# Fitting an antibody to the loops of a thioesterase

The target is a thioesterase from Bacteroidota, possibly one domain of a larger protein. The site is a patch made mostly of loops, and the binder is an antibody Fv, the paired variable domains of a heavy and a light chain.

Target sequence: MVKYVNKIRVRYNETDKMGIVYHGNYAVYFEASRLEMLRSRGLSYREMEEMGVMLPVAELKVKYIKSAYYDDVLDVEVTLRQKPSVRVLFDYSITNQNGELVATGSVTLACVDAVTRRPCRAPEYFLKCFPEFE

Starting antibody: VH: EVKLQESGGGLVQPGGSMKLSCVASGFTFSEHHMSWVRQSPEKGLEWVAEIATKFFNYATHYAESVKGKFIISRDDSKSRLYLQMNSLRAEDTGIYYCVLLSLEEPLFEYWGQGTSVTVSS VL: DIQLTQSPAFMAASPGEKVTITCSVSSSIKTEKLHWYQQKSETSPKPWIYGTSNLVSGVPVRFSGSGSGTSYSLTISSMEAEDAATYYCQQTYTVEITFGGGTKLEIK

A model of the two together, with the target as the first chain:
């Protein structure tokens, strides 16, 4: 497994009137954090799409443990669970600036050929960015 | 254990219609793209049609040779795949296989035993 | 659409002989999109080699695949009796999936 930590500061527009992060924004935090993980490995989502592979979300799970508030600094730990194939599996753990667990979750992405819309394997240029699975 | 069982084949006259069915078990049917492939002595293996999952709005694709004649469909609640065949001709004669597209290896991983269709002039 | 032409259509080989079956593709495709199937008498086809050179789990290591662009091959380094079957190449590069005409391989 491969891990990456992304730091996110909660913005006002991500919260409700009580200053609490709206539950749907955790999916946005997950996405932003996995994109930073990929970028840290030299891989952009845009380049994958230009090379004919799409990564639609097949499944999203979120467990809400503790509220996060405006101006909190969240550590989003992304775990790439296993070697990507037709699916890419991410686990998430979010802690606040006090080290308290805020949320956990998982995202399953499907690798899809952009033209045929059929399942396809994660491309070699993706796999080369994660030599830990070799 | 993955199992695919086709039914509904038989003898039909040119211009006639026939509906094939495939019962699936041993896997989560709704997560897989499904296809029909036919086989004849003259043409060998020939992909016929494909239907995607609900995630892709059940999008369908057809071989040019059957476009406008055949309709692929699925019922995820019953784990069934169907092929409605209309305006049948002798060239549609063959063994029709229900085929599962693999999630891990995007190829035709599991095939049923086939059902025989004979279009007799 | 993309046509696949297999050669030879039929061949026989003695035990221990090297066997090569070719698949010619009418226009260039990606190697990840070329696959091979084995079909034995009175059974349905089975996946055998995927993405040109990757053996399906359980396929003997005496099988290999190679190729690029418009020319692909399946090789058996040392023919065994159980290898007698019909072999089909397949492309999944386009929306319309196509197969080769097959190569019937018999044991002498």
């Amino acid at each position: 497994m491969v891990k990456y930590v992304n730091k996110i500061r909660v913005r006002y527009n991500e919260t409700d009137k009580m200053g609490i992060v709206y539950h749907g924004n955790y999916a946005v935090y997950f996405e932003a954090s996995r994109l930073e993980m990929l970028r840290s490995r030299g891989l952009s989502y845009r380049e994958m799409e230009e090379m004919g592979v799409m990564l639609p979300v097949a499944e999203l799970k979120v467990k809400y443990i503790k509220s996060a508030y405006y101006d909190d600094v969240l550590d989003v730990e992304v775990t790439l669970r296993q070697k990507p194939s037709v699916r890419v599996l991410f686990d998430y753990s979010i802690t606040n600036q006090n080290g308290e667990l805020v949320a956990t979750g998982s995202v399953t992405l499907a690798c899809v050929d952009a033209v045929t819309r059929r399942p396809c394997r994660a491309p070699e240029y993706f796999l080369k960015c994660f030599p830990e699975f070799e | 254990e993955v199992k695919l069982q086709e039914s509904g084949g038989g003898l039909v006259q040119p211009g006639g219609s026939m509906k094939l069915s495939c019962v699936a078990s041993g896997f989560t049917f709704s997560e897989h793209h499904m296809s029909w492939v036919r086989q004849s002595p003259e043409k060998g293996l020939e992909w016929v049609a494909e239907i995607a999952t609900k995630f892709f709005n059940y999008a369908t694709h057809y071989a040019e040779s059957v476009k406008g004649k055949f309709i692929i469909s699925r019922d995820d609640s019953k784990s069934r795949l169907y092929l409605q065949m209309n305006s049948l001709r002798a060239e549609d004669t063959g063994i029709y296989y229900c085929v599962l597209l693999s999630l891990e290896e995007p190829l035709f991983e599991y095939w049923g035993q086939g059902t025989s269709v004979t279009v007799s002039s | 659409d993309i046509q696949l032409t297999q050669s030879p259509a039929f061949m026989a080989a003695s035990p221990g002989e090297k066997v090569t079956i070719t698949c010619s593709v009418s226009s260039s495709i990606k190697t990840e999109k070329l696959h091979w199937y084995q079909q034995k008498s009175e059974t349905s086809p089975k996946p055998w080699i995927y993405g040109t050179s990757n053996l399906v789990s359980g396929v003997p290591v005496r099988f290999s695949g190679s190729g690029s662009g418009t020319s692909y091959s399946l090789t058996i380094s040392s023919m065994e009796a159980e290898d007698a079957a019909t072999y089909y190449c397949q492309q999944t590069y386009t929306v319309e999936i196509t197969f080769g005409g097959g190569t019937k391989l018999e044991i002498k």

On the target, the site takes in Pro56 to Ala58, Ser85 and Val86, Ala110, and most of the loop from Val112 to Arg121. Numbering runs sequentially along each chain and follows no antibody scheme. Every structure and outcome here is a computer prediction, and none is measured in the laboratory. Each mutant is made from the best design so far and compared with it.

## The contacts around the target's arginines

Problem: What happens when heavy-chain E50D/E104D is combined with light-chain V95I?

Solution: Predicted binding is about the same, so the starting design stays. Heavy-chain Asp50 keeps the salt bridge to target Arg118 but loses the packing that the longer glutamate provides. Heavy-chain Asp104 forms a salt bridge with target Arg121, which the glutamate only grazes. Light-chain Ile95, like the valine, rests against target Thr116 and hydrogen-bonds to Arg118 through the backbone. These conservative changes may simply balance out.

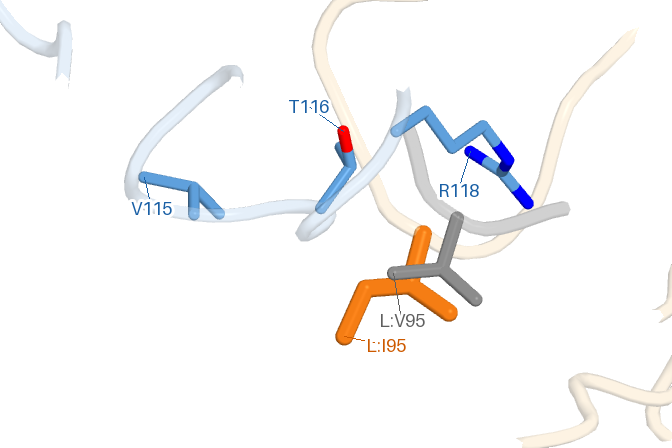
Light-chain V95I near target Val115, Thr116 and Arg118, with the old side chain gray, the new one orange and the target's residues blue. In every panel, a dashed line is a polar contact in that particular model; the text follows the consensus of the predictions, so the two can differ.

Problem: How does heavy-chain F55D/F56Y, in CDR-H2, fare together with the framework change light-chain Y50E?

Solution: The mutant is predicted to bind worse and is set aside. The pose shifts, and heavy-chain Asp55 pairs with target Arg87, giving up the phenylalanine's contact with Pro56 and Val57. Heavy-chain Tyr56 still meets target Val112 and adds Ala110 and Pro119. Light-chain Glu50 replaces a hydrogen bond and packing at target Arg121 with a salt bridge. The new charge pairs may not repay the lost nonpolar contact, though no change is tested alone.

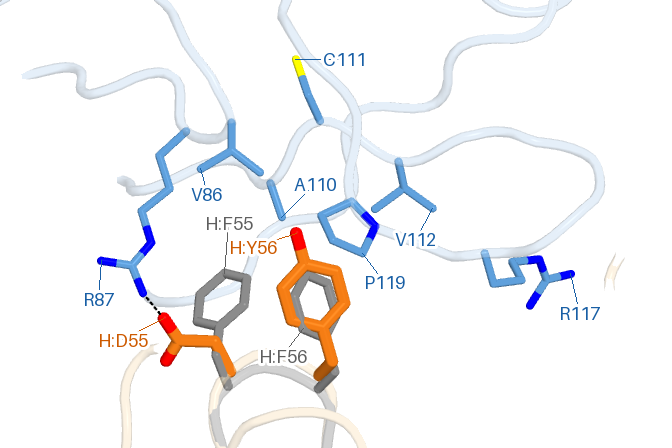
Heavy-chain F55D/F56Y near target Arg87, Ala110, Val112 and Pro119, with the old binder laid onto the new pose.

Problem: What does heavy-chain H33W, in CDR-H1, do on its own?

Solution: It is predicted to strengthen binding, and this mutant becomes the best design so far. The histidine only brushes target Arg117, Arg118 and Pro119, whereas the tryptophan lies against all of them. A broad indole ring suits proline rings and the long stems of arginines, so it probably fills space that histidine leaves open. Heavy-chain Phe55 also gains contact with target Ala58.

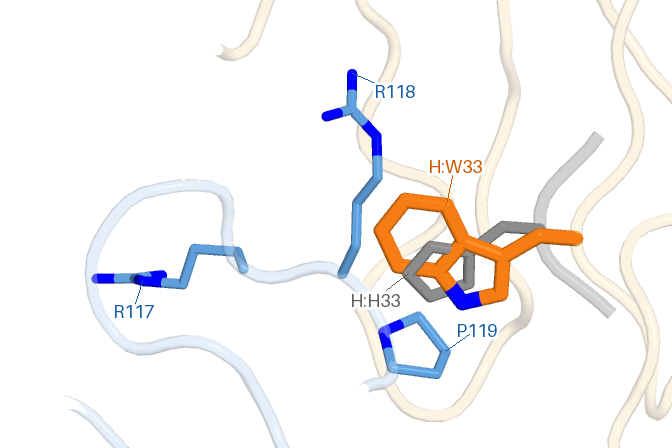
Heavy-chain H33W beside target Arg117, Arg118 and Pro119.

## CDR-H3 and its neighbours

Problem: With heavy-chain Trp33 in place, what is the effect of heavy-chain P106Q?

Solution: The prediction hardly moves, and the change is not kept. The proline sits against target Val86, Cys120 and Arg121, while the more flexible glutamine meets Arg118 instead. Heavy-chain Leu101 also moves its contact from target Pro119 to Arg118. The loop seems able to rearrange at little cost.

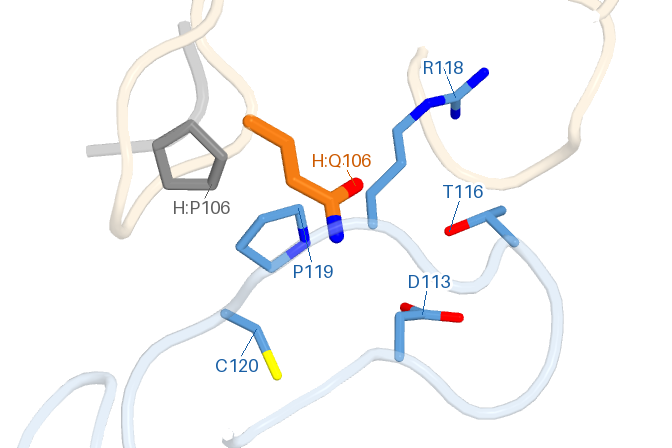
Heavy-chain P106Q near target Arg118, Pro119 and Cys120, with the old binder laid onto the new pose.

Problem: Does heavy-chain L101M, one nonpolar side chain for another, make a difference?

Solution: The two designs come out level in the prediction, so leucine stays. The methionine gives up the leucine's contact with target Pro119 and only skims Arg118. Heavy-chain Phe56 now reaches target Pro119, which may make up the difference.

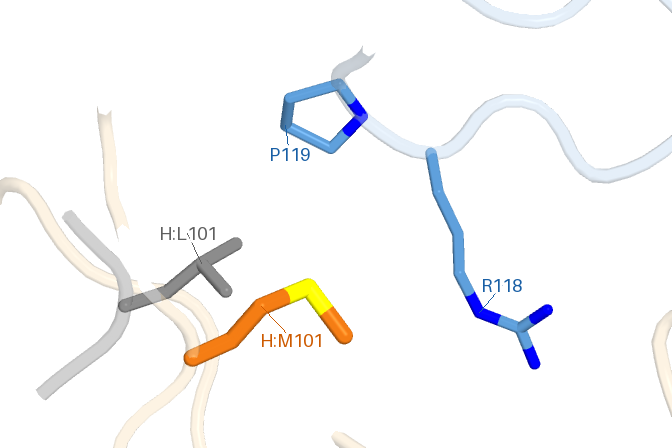
Heavy-chain L101M near target Arg118 and Pro119.

Problem: What follows from heavy-chain E50L/L103F with light-chain Y50F?

Solution: The mutant is far less likely to bind, by the model, and is dropped. It has no reliable placement, so only the old contacts can be read. Heavy-chain Glu50 forms a salt bridge with target Arg118, heavy-chain Leu103 lightly touches Val86 and Arg87, and light-chain Tyr50 leans on Arg121. Removing the arginine's acidic partner is a plausible cause, but the three changes cannot be separated.

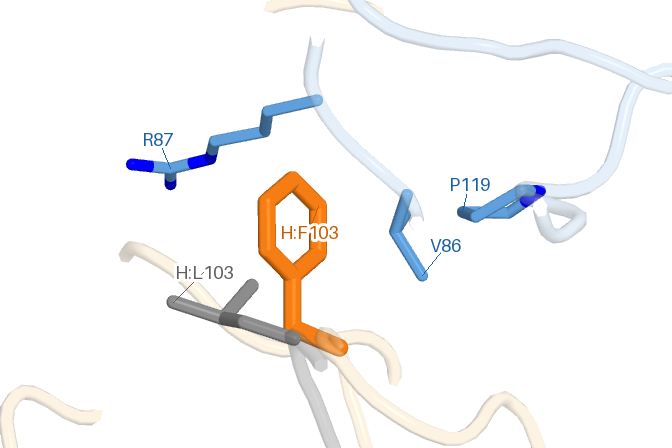
Heavy-chain L103F near target Val86, Arg87 and Pro119.

## The aromatic rings and the charge pairs

Problem: How does the antibody respond to heavy-chain W33L/F55L plus light-chain K33D?

Solution: It falls far behind in the prediction, and the changes are discarded. The model cannot place this mutant with confidence. Leucines replace both the ring covering target Arg117 to Pro119 and the ring covering Pro56 to Ala58. Light-chain Lys33, the salt-bridge partner of target Asp113, becomes an acid that could repel it. Any of these could contribute.

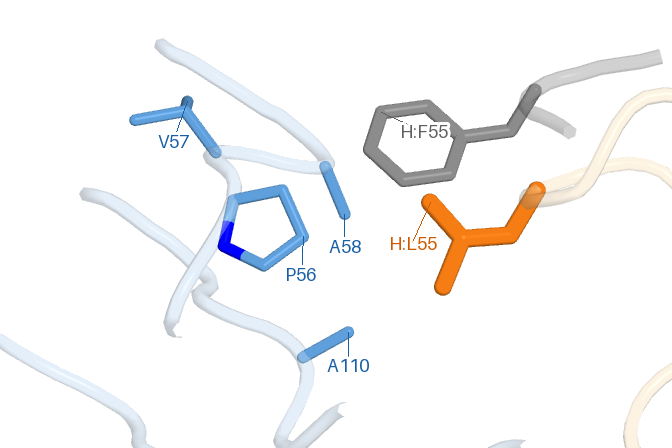
Heavy-chain F55L beside target Pro56, Val57, Ala58 and Ala110.

Problem: What is the result of heavy-chain E50Y/L103I/E104L?

Solution: Predicted binding is far worse, and the mutant is not kept. No dependable pose emerges. Heavy-chain Leu103 and Glu104 have only glancing contacts to lose, around target Val86, whereas heavy-chain Glu50 has its salt bridge to Arg118. Both mutants lacking an acid at heavy-chain position 50 fare badly, which suggests that the charge matters, although both also alter heavy-chain Leu103.

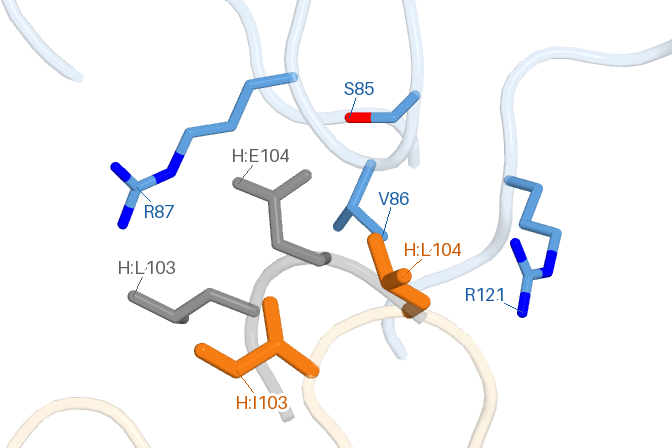
Heavy-chain L103I/E104L near target Ser85, Val86, Arg87 and Arg121.

Problem: Where does heavy-chain W33V with light-chain G51D/I97W leave the design?

Solution: This combination is predicted to weaken binding greatly and is set aside. Its position on the target is uncertain. Valine is probably too short to cover target Arg117 to Pro119 as tryptophan does, and a tryptophan may crowd Arg118 where light-chain Ile97 fits against it. Light-chain Gly51 has no lasting target contact, so contacts say little about that change.

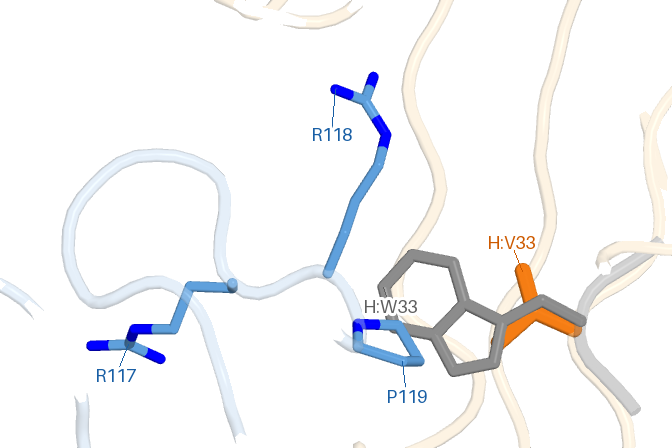
Heavy-chain W33V near target Arg117, Arg118 and Pro119, with the mutant laid onto the earlier design's pose.

Problem: What does heavy-chain W33H/L103E/E105D do?

Solution: The mutant comes out behind in the prediction, so heavy-chain Trp33 stays. The restored histidine keeps contact with target Pro119 but not Arg117 or Arg118. Heavy-chain position 103 remains at the fringe, and heavy-chain Asp105 loses the glutamate's faint contact with target Val86 and Arg121. The result agrees with the earlier comparison of histidine and tryptophan, though the other changes may add to it.

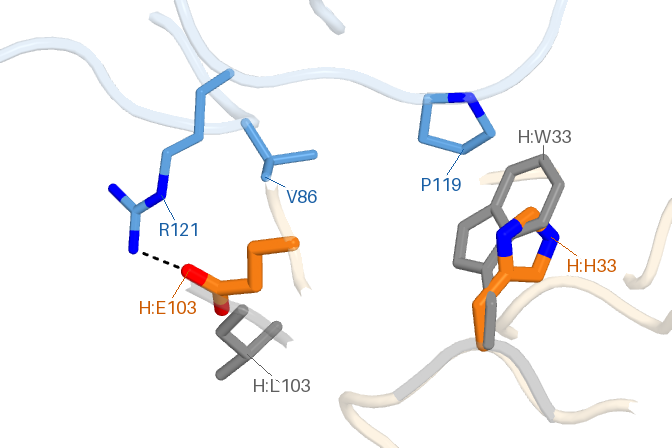
Heavy-chain W33H/L103E near target Val86, Pro119 and Arg121, with the old binder laid onto the new pose.

## The heavy-chain loops around target Pro119

Problem: How does heavy-chain A52G/L101R/P106Q compare?

Solution: It is more likely to bind, by the model, and all three changes join the best design so far. Heavy-chain position 52 has no steady target contact before or after. Heavy-chain Gln106 leaves the proline's contacts and takes over target Pro119 from heavy-chain Leu101, whose replacement puts a positive charge near target Arg118. That would normally repel, so the direct contacts do not explain the gain.

Elsewhere in the heavy chain, Phe55 reaches target Ala110, Phe56 reaches Pro119 and Glu104 forms a salt bridge with Arg121, while Trp33 loses Arg117. The loops may settle better overall. P106Q alone is neutral in the earlier comparison, and no single change can take the credit.

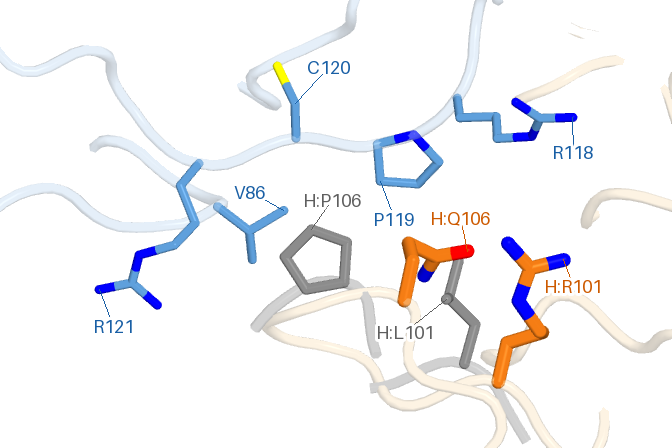
Heavy-chain L101R/P106Q near target Val86, Arg118, Pro119, Cys120 and Arg121.

Problem: What does heavy-chain H32Y, next to the tryptophan, contribute?

Solution: Predicted binding is essentially unchanged, and histidine stays. Neither side chain makes a steady contact with the target, which probably explains the indifference.

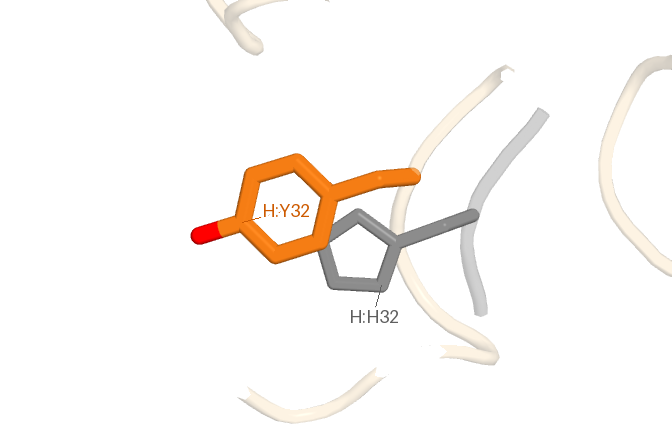
Heavy-chain H32Y, with no target residue close enough to be drawn.

Problem: What about heavy-chain H32Y/E105D with light-chain E96Q?

Solution: The prediction is a near tie, and nothing is carried forward. Heavy-chain Asp105 keeps the salt bridge to target Arg121 without the glutamate's packing, so the shorter acid appears adequate here. The other two positions make no lasting target contact in either form.

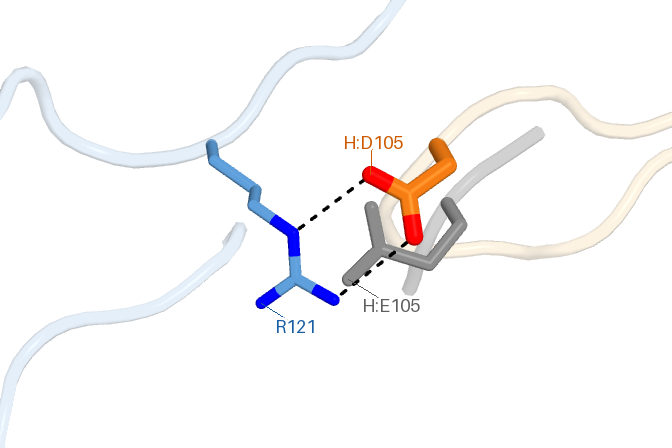
Heavy-chain E105D beside target Arg121.

Problem: How does heavy-chain F56L/L103F with light-chain T94N perform?

Solution: The model predicts worse binding, and the mutant is dropped. Heavy-chain Leu56 keeps target Val112 but loses Pro119. Heavy-chain Phe103 turns a light touch on target Val86 into firm contact with Val86 and Arg87, and light-chain Asn94 preserves the backbone hydrogen bond to Arg118. Heavy-chain His61 gains contact with target Thr116, but the light-chain Lys33 salt bridge to Asp113 disappears. The losses seem to outweigh the gains.

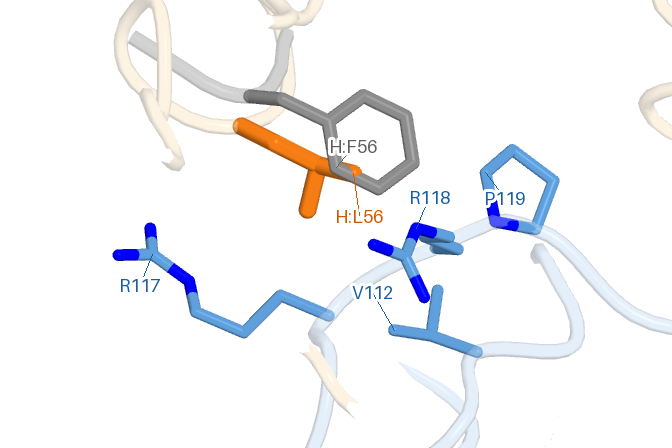
Heavy-chain F56L near target Val112, Arg117, Arg118 and Pro119.

Problem: What comes of three aspartates, heavy-chain W33D/E105D and light-chain T92D?

Solution: The mutant is predicted to bind far worse and is not kept. Heavy-chain Asp33 meets target Pro119 but loses the tryptophan's contact with Arg118 and forms no salt bridge in return. Light-chain position 92 shifts its faint contact from target Arg118 to Thr116. Heavy-chain Asp105 still pairs with target Arg121, but heavy-chain Glu104 lets go of Ser85 and Arg121. Since E105D is tolerated in the near tie above, the missing ring is the leading suspect.

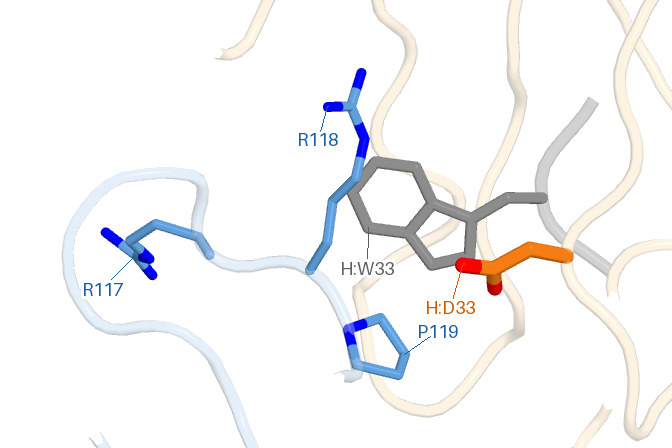
Heavy-chain W33D near target Arg117, Arg118 and Pro119.

Problem: What does heavy-chain F56V do by itself?

Solution: It is predicted to weaken binding, so phenylalanine stays. The ring spans target Val112 and Pro119, while valine loses both and meets Arg117. As in the leucine mutant, heavy-chain His61 gains target Thr116 and light-chain Lys33 loses Asp113. The resemblance suggests that a smaller side chain here lets the wider interface slip.

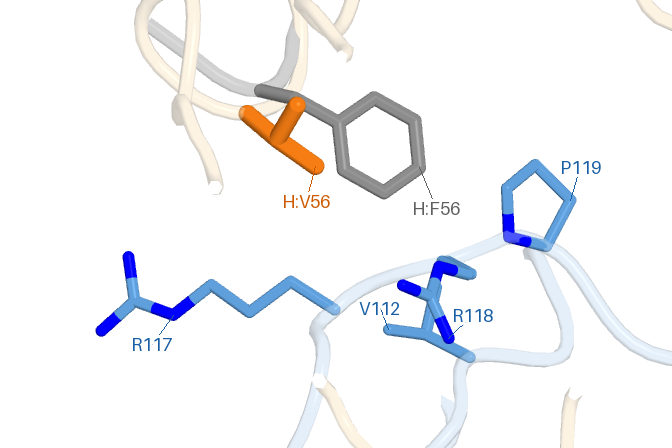
Heavy-chain F56V near target Val112, Arg117, Arg118 and Pro119.

## The whole interface

The best design overall carries heavy-chain H33W/A52G/L101R/P106Q and the original light chain. It is predicted to bind far better than the starting antibody, with moderate confidence in the modelled interface.

Final antibody: VH: EVKLQESGGGLVQPGGSMKLSCVASGFTFSEHWMSWVRQSPEKGLEWVAEIGTKFFNYATHYAESVKGKFIISRDDSKSRLYLQMNSLRAEDTGIYYCVLRSLEEQLFEYWGQGTSVTVSS VL: DIQLTQSPAFMAASPGEKVTITCSVSSSIKTEKLHWYQQKSETSPKPWIYGTSNLVSGVPVRFSGSGSGTSYSLTISSMEAEDAATYYCQQTYTVEITFGGGTKLEIK

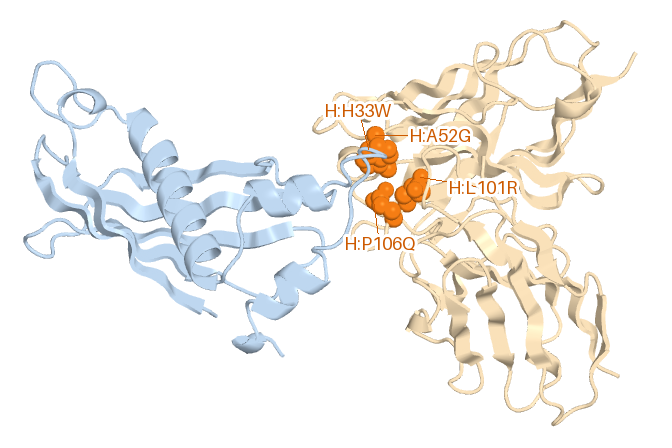
The whole final complex, with the target pale blue, the binder pale orange and the side chains that differ from the start as orange spheres.

The predictions favor aromatic rings over this target's nonpolar surfaces. Single changes support heavy-chain Trp33 against target Arg118 and Pro119, and heavy-chain Phe56 across Val112 and Pro119. Heavy-chain Phe55, covering target Pro56 to Ala58 and Ala110, also looks worth keeping, though it is only replaced in combinations.

They also favor partners for the target's charges: an acid at heavy-chain position 50 for Arg118, acids at heavy-chain 104 and 105 for Arg121, and light-chain Lys33 for Asp113. Light-chain positions 94 and 95 hold target Arg118 through backbone hydrogen bonds that survive conservative changes, with light-chain Ile97 alongside. Heavy-chain Gly52, Arg101 and Gln106 are supported only as a set.

The predictions argue against shrinking the rings, removing the acid beside target Arg118, or trading nonpolar contact for extra negative charge merely because the site is rich in arginine.